# Fitting a helical minibinder to the kinase RsbW

The binder covers a largely helical surface of RsbW, a serine/threonine-protein kinase from Streptoalloteichus. At one end of this surface lies a hydrophobic patch of proline and leucines, bordered by an arginine. At the other lies a second leucine patch, and between them runs an acidic helix. The 65-residue minibinder lays two helices across all three regions.

Target sequence: MRRGDGRPGTATDSGRAATNGHGDGGHTAVTNGRAWRTDPVTRVELRLDAAVENLPLLRLVAGDLAMRRDHDLDTISDVQMAVDEAAAALLEVIVGSDTLCCRFEAAPDAVRVSLEAWSAAPAGPDQDSLGWRLLTALVDVVRVSVTAAAGGGHRVCVEFTRTPAGSEAP

Starting binder: SKEEELKFYKELLKEDKKFLEYFKKIFDAMSKDSSEKDKQYLKNRMGETEEVIKSLEEQIKKREN

Backbone model:
Amino acid sequence: MRRGDGRPGTATDSGRAATNGHGDGGHTAVTNGRAWRTDPVTRVELRLDAAVENLPLLRLVAGDLAMRRDHDLDTISDVQMAVDEAAAALLEVIVGSDTLCCRFEAAPDAVRVSLEAWSAAPAGPDQDSLGWRLLTALVDVVRVSVTAAAGGGHRVCVEFTRTPAGSEAP
Amino acid sequence: SKEEELKFYKELLKEDKKFLEYFKKIFDAMSKDSSEKDKQYLKNRMGETEEVIKSLEEQIKKREN
């Protein structure tokens, strides 16, 4: 039985999930030669005021992280546009929140982004909007969740994954 | 430092100009039959981006003098 060889399962413990959250402090381990990890995943978390004026910063960070993992210009551009559309979609529906939390995971084979905010309202992004259609066209996977928050209200999250399109075989 | 702040604002400005071009390309490619809601979405996003660009340009100008 595969789950018996480790708490989150043997494949997960020998793969990626355990190393991603398992005691390694993220970006500091990547930026120091003595603390260099063997997997080339860069993680960044931003907490920003929930306002469109902060979207340029999100795009800048997304672009830099994708570039550090040698993603091509089209992938970098797509991730930058996607993070902006995802953030804009959240900002349009959240009620009473001052803060947007964005988490980036950049690896050579994929860029993953999670945006989250608290909201007094249970509404998720308008998935019929042009902005949403643009988002889904730019990335490979988009997931939305609206869940009850501890202490009241809702946690609204948009996650996406972008992989290099048409990457050449080795 | 003032030099580091200037570099930071110039990087943001560069990214916002790229982002504006993204929306302009989509807007220019829209057919005349595209919905008014979709056209208005792009106009709003372009307007927001242009205001951010203007603000960044003002911040850069102040710091260069």

All structures and binding changes described here come from computation, and none has been measured. Each step adds mutations to the template, meaning the best design so far. Residues of RsbW are labelled as the target's, and all others belong to the binder.

## The two hydrophobic patches

Step 1 is E11F+D38F. E11 only grazes target L60, while D38 rests on target L130 and forms a salt bridge with target R133. The result is a large predicted loss, and the variant cannot be placed reliably on the target. Removing the salt bridge is a plausible cause, although the two mutations cannot be separated.

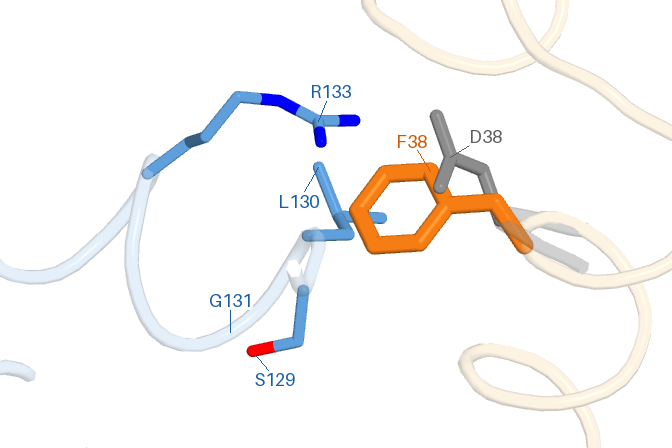
D38F laid onto the earlier design's pose, with the old side chain gray, the new one orange and target residues, including L130 and R133, blue. Each close-up shows one of several predicted models, with close polar atoms joined by dashes; only those that persist from model to model count as bonds in the text.

Step 2, F8D+Y41F, alters both ends of the interface. F8 lies against target L57 and L60. Y41 covers target L130 and G131 and hydrogen-bonds to target E85. Computed binding goes down sharply, leaving no dependable bound structure. A charge beside leucines is probably costly, as may be the loss of the tyrosine hydroxyl.

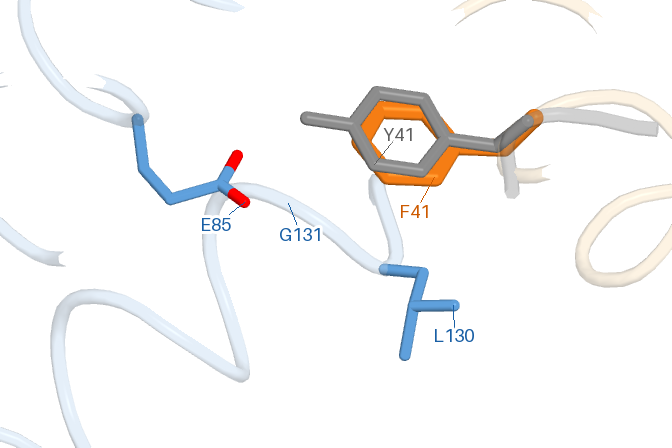
Y41F beside target E85, L130 and G131.

Step 3, Y41S+E48V, changes the same tyrosine and a glutamate that brushes target V52. The modelled interaction gets much weaker, and the binder's placement is uncertain. Serine keeps a hydroxyl but is probably too short to do the work of tyrosine.

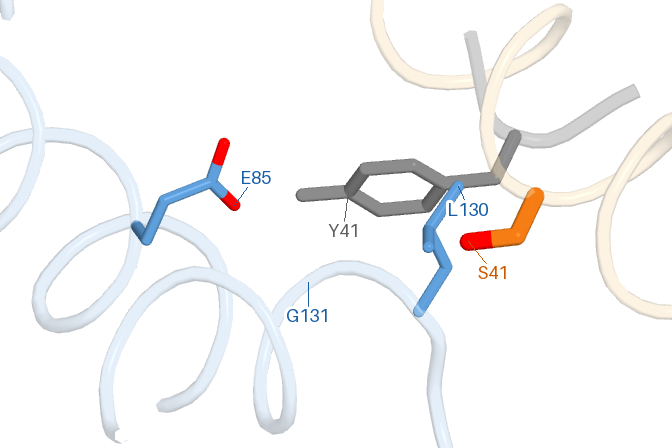
Y41S with target E85, L130 and G131.

## Around the target's R59 and M81

Step 4 is D16H+Y22A. D16 touches target P56 and pairs with target R59, and Y22 leans on target M81. The combination is computed to be unfavorable. With no trustworthy structure, one can only infer that it gives up a charge pair and some hydrophobic contact.

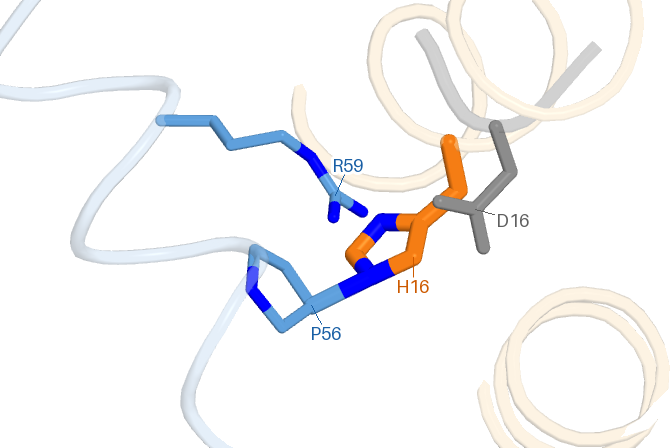
D16H near target P56 and R59.

In step 5, D16E+N44K, the same aspartate is lengthened and N44, which has no lasting target contact, takes a positive charge. Computed binding goes up, and this variant becomes the template. E16 keeps the bridge to target R59 but leaves target P56, K44 forms a salt bridge with target E92, and binder V52 now meets target E53. The added charge pair is the likeliest benefit, though it is not tested alone.

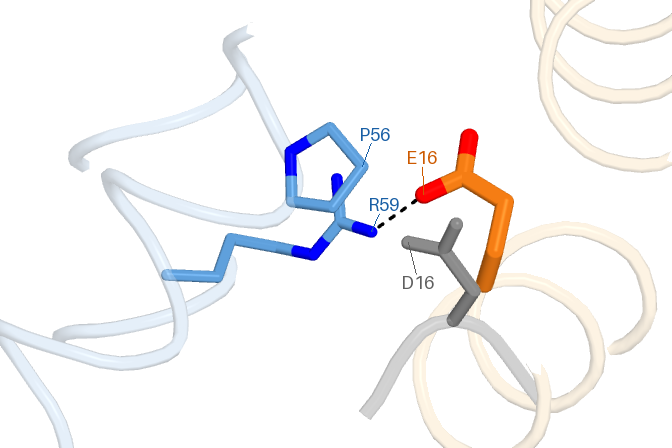
D16E near target P56 and R59.

Step 6, F19A+Y22M, replaces two aromatic residues. F19 spreads over target R59, M81 and D84, and Y22 contacts target M81. The modelled interaction gets stronger, and both mutations are carried forward. M22 keeps its predecessor's contact, while A19 hardly reaches target R59. That arginine switches its salt bridge from E16 to E15 and now has the like-charged K18 nearby. E16 settles on target P56, and I26 leaves target L134. Perhaps the bulky rings hindered a better fit, but the contacts alone do not explain the gain.

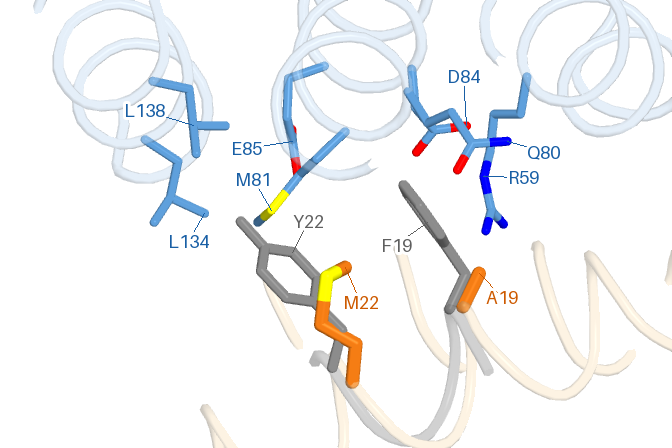
F19A+Y22M among target residues including R59, M81 and D84.

Step 7 is M22I+F23Y+K37M. M22 sits on target M81, F23 skims target D84 and E85, and K37 pairs with target D126. There is a predicted loss. I22 holds its contact, Y23 touches target M81 and hydrogen-bonds to target E85, and I26 regains target L134. However, M37 has no steady partner, and R45 loses its bridge to target E85. The lost charge pairs may outweigh the new contacts.

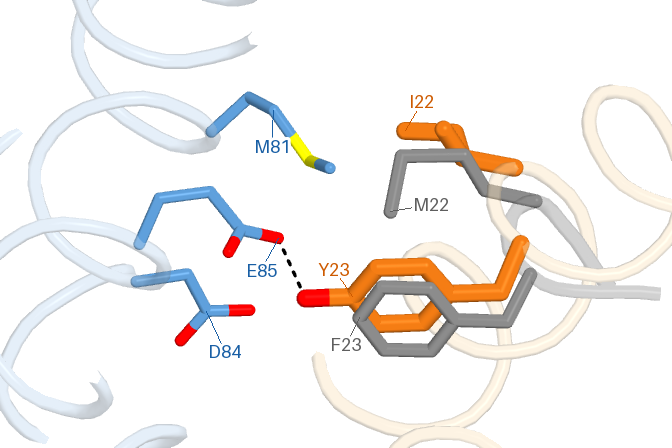
M22I+F23Y facing target M81, D84 and E85.

Step 8, E16A+K18M+E48Q, removes three charges. E16 rests on target P56, K18 lies close to target R59, and E48 touches target V52. The predicted gain is large, and the variant becomes the template. A16 and Q48 preserve the old contacts, and M18 only brushes target R59. E15 now lies against target P56 and R59, and I26 returns to target L134. Relief of repulsion between lysine and arginine is a reasonable explanation, but removing two glutamates that had no salt bridge to the target may also help.

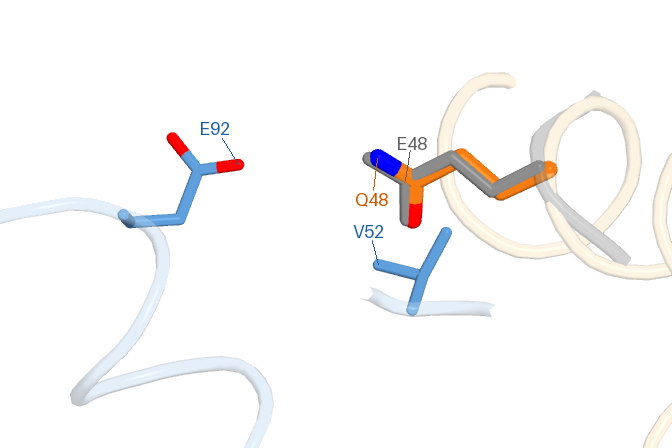
E48Q with target V52 and E92.

## The acidic helix and its flanks

Step 9 is I26F+Y41K. I26 contacts target L134, and Y41 spans target E85, L130 and G131. The pair is computed to be strongly unfavorable, and no reliable binding geometry emerges. Lysine could in principle pair with a glutamate, but it lacks the flat ring that seems to suit this spot. F26 may also crowd its neighbors.

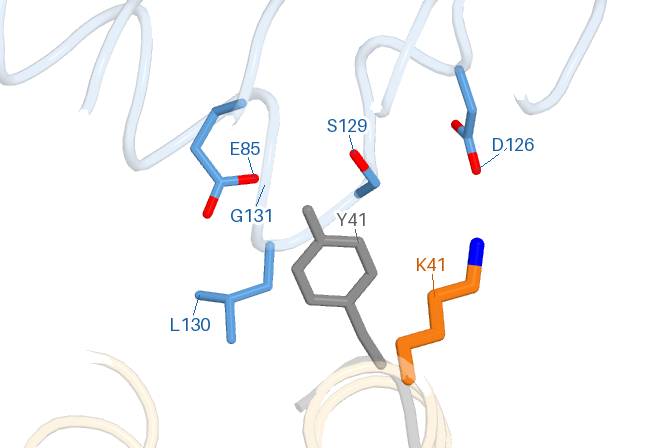
Y41K laid onto the earlier design's pose, near target E85, D126, L130 and G131.

Step 10 makes F8L+R45K. F8 covers target L57 and L60, while R45 bridges to target D84 and E85 and rests on target A88. Computed binding goes down steeply. K45 retains both salt bridges but not the alanine contact, and L8 scarcely reaches target L60. E15 also loses some of its hold on target R59, and Q48 leaves target V52. Conserving charge and hydrophobicity is apparently not enough when shape changes.

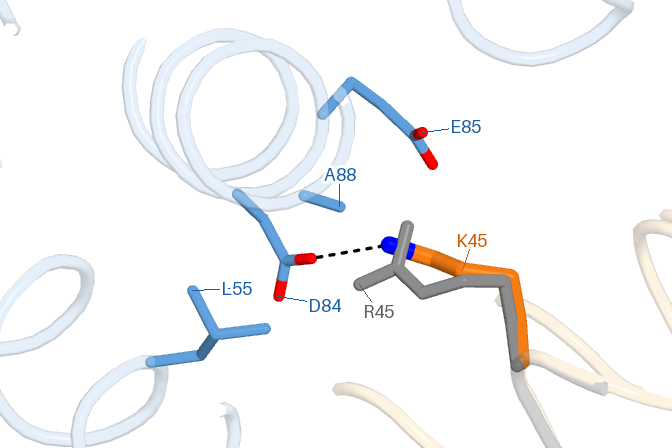
R45K beside target L55, D84, E85 and A88.

Step 11 is L12M+K44Y. L12 nestles among target P56, L57 and L60, and K44 pairs with target E92. Predicted binding is essentially unchanged, so the template stays. M12 keeps only the proline contact, while Y44 lies on target E92 and hydrogen-bonds to it. F23 gains contact with target M81 and E85 as R45 leaves target A88, so gains and losses may cancel.

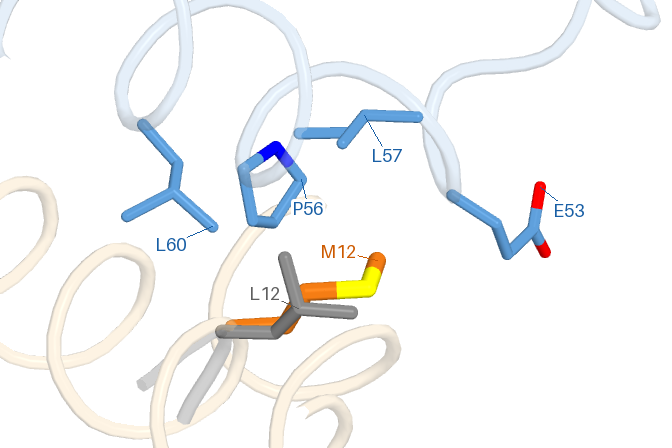
L12M with target E53, P56, L57 and L60.

## Around the target's P56 and across to Q80

Step 12 is F23K+K37N+V52W. F23 grazes target D84 and E85, K37 pairs with target D126, and binder V52 fits against target V52, E53 and P56. A large predicted loss follows. K23 gains a bridge to target D84, but N37 has no steady contact. W52 touches target V52, L55 and P56 and hydrogen-bonds to the backbone of that valine. Its bulk may displace other residues, since E15 leaves target P56 and Q48 leaves target V52.

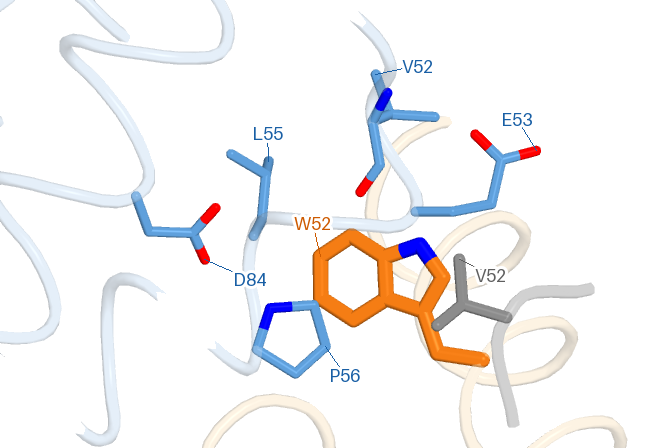
Binder V52W near target V52, E53, L55 and P56.

Step 13, Y41H+V52W, combines the same valine mutation with a change to the tyrosine on target E85, L130 and G131. The modelled interaction again gets much weaker. H41 reproduces the tyrosine's contacts, and W52 touches target E53 and P56, but E15 and A16 both come away from that proline. Tryptophan may be wedging the first helix off, though histidine could also be a poorer fit than its contacts suggest.

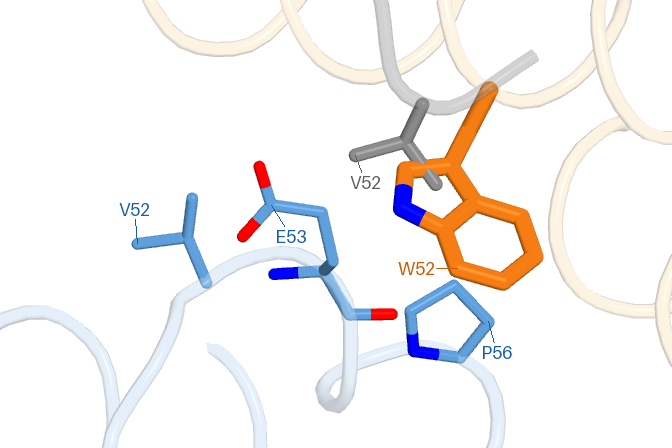
Binder V52W with target V52, E53 and P56.

Step 14 is E15W+V52H. Alongside that valine, it changes E15, which lies against target P56, R59 and L60, hydrogen-bonds to target Q80, and holds target R59 through a salt bridge and a backbone hydrogen bond. Computed binding falls far below the template's. H52 keeps the valine's contacts and adds a hydrogen bond, but W15 touches only target Q80, and E11, L12 and A16 each lose contact with part of the hydrophobic patch. Dismantling the glutamate's network is the likely cost.

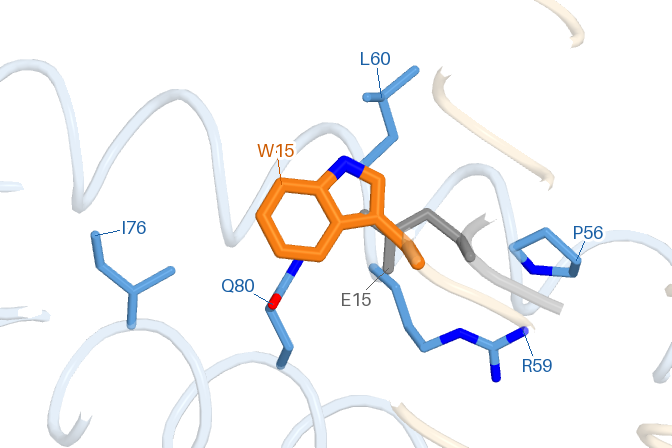
E15W among target P56, R59, L60 and Q80.

Step 15 is L12P+L42K+V52R. Binder L12 and V52 both meet the patch around target P56, and L42 rests on target L130. The set is computed to be highly unfavorable. P12 makes no steady contact, K42 only skims target L130, and R52 retains just target P56. F8 and E11 also lose their leucine partners, consistent with proline distorting the first helix.

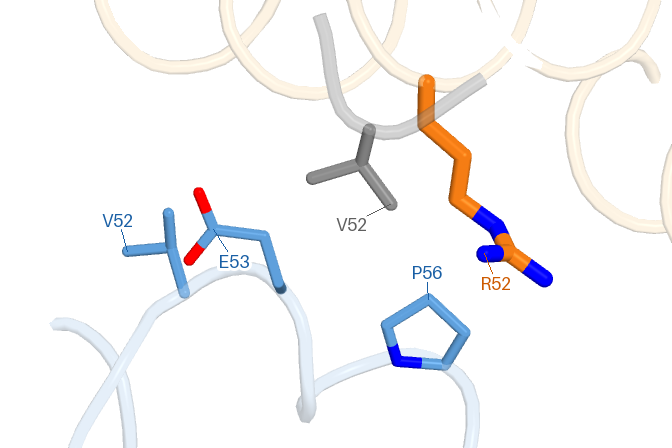
Binder V52R beside target V52, E53 and P56.

Step 16, L12F+E15L, changes the leucine on target P56, L57 and L60 and the glutamate bonded to target R59 and Q80. The predicted loss is large. F12 keeps the same partners and L15 touches target R59 and L60, but the polar bonds vanish, and F8, E11 and A16 lose contacts too. Hydrophobic contact seems a poor substitute for those bonds, and the larger ring may add strain.

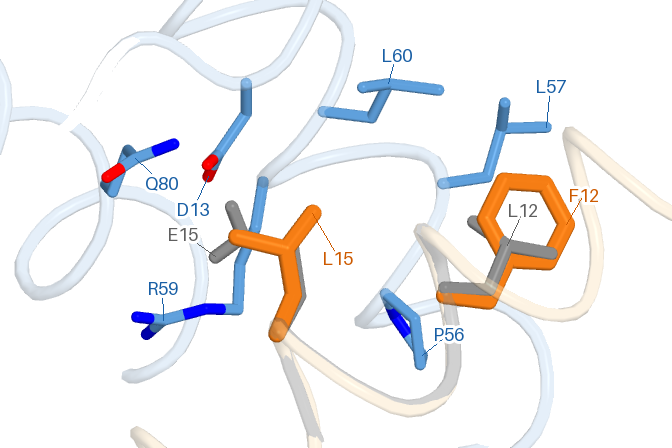
L12F+E15L, with the old binder laid onto the new pose, near target P56, L57, R59, L60 and Q80.

Step 17 is A19G+F23Y. In the template A19 touches target R59, and F23 lies just within reach of target D84 and E85. The modelled interaction gets weaker. G19 makes little contact and may destabilize the helix. Y23 hydrogen-bonds to target E85 while R45 loses its bridge there, as in step 7, which suggests that the two compete for one carboxylate.

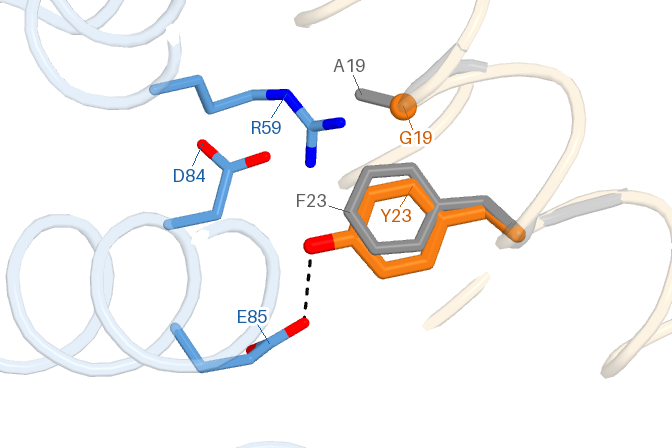
A19G+F23Y with target R59, D84 and E85.

Step 18, L12V+E15W, replaces the leucine in the hydrophobic patch and the glutamate that links target R59 and Q80. Computed binding goes down markedly. V12 reaches only target L60, and W15 lies against target L73, I76 and Q80, away from the arginine. These new contacts apparently cannot repay the ones lost.

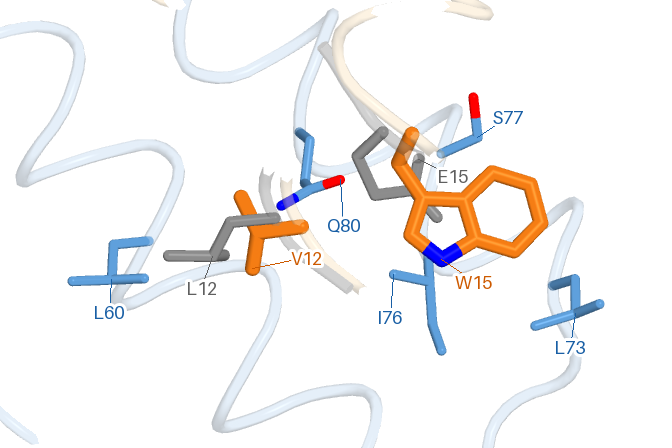
L12V+E15W, with the old binder laid onto the new pose, near target L60, L73, I76 and Q80.

## The whole interface

The best design is the template from step 8, which differs from the start by D16A+K18M+F19A+Y22M+N44K+E48Q. It shows a large predicted gain over the starting binder, and its interface is modelled with confidence.

Final binder: SKEEELKFYKELLKEAKMALEMFKKIFDAMSKDSSEKDKQYLKKRMGQTEEVIKSLEEQIKKREN

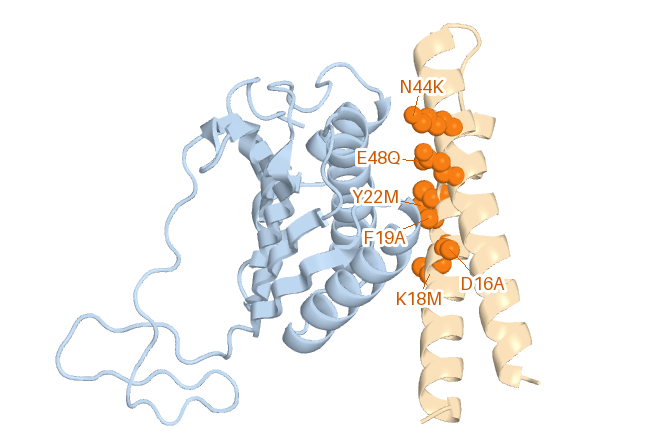
The final complex, with the target pale blue, the binder pale orange and side chains that differ from the start as orange spheres.

Because mutations always come in groups, preferences at single positions are inferences. On the first helix, the predictions favor an aromatic F8 and a leucine at 12 over the target's P56, L57 and L60 patch, with E15 engaging target R59 and Q80. They also favor alanines at 16 and 19, an uncharged residue at 18, and hydrophobic M22 and I26 against target M81 and L134.

On the second helix, they favor Y41 and L42 over target L130, and complementary charges: K37 for target D126, D38 for target R133, and R45 for target D84 and E85. Position 44 appears to benefit from reaching target E92, whether with lysine or tyrosine. A neutral Q48 and a compact valine at binder position 52 complete the surface.

The predictions argue against bulky residues at 52, hydrophobic replacements for E15, proline or glycine in the first helix, and a tyrosine at 23 that may compete with R45. Across this interface, a new contact is seldom computed to be worth the loss of an established salt bridge.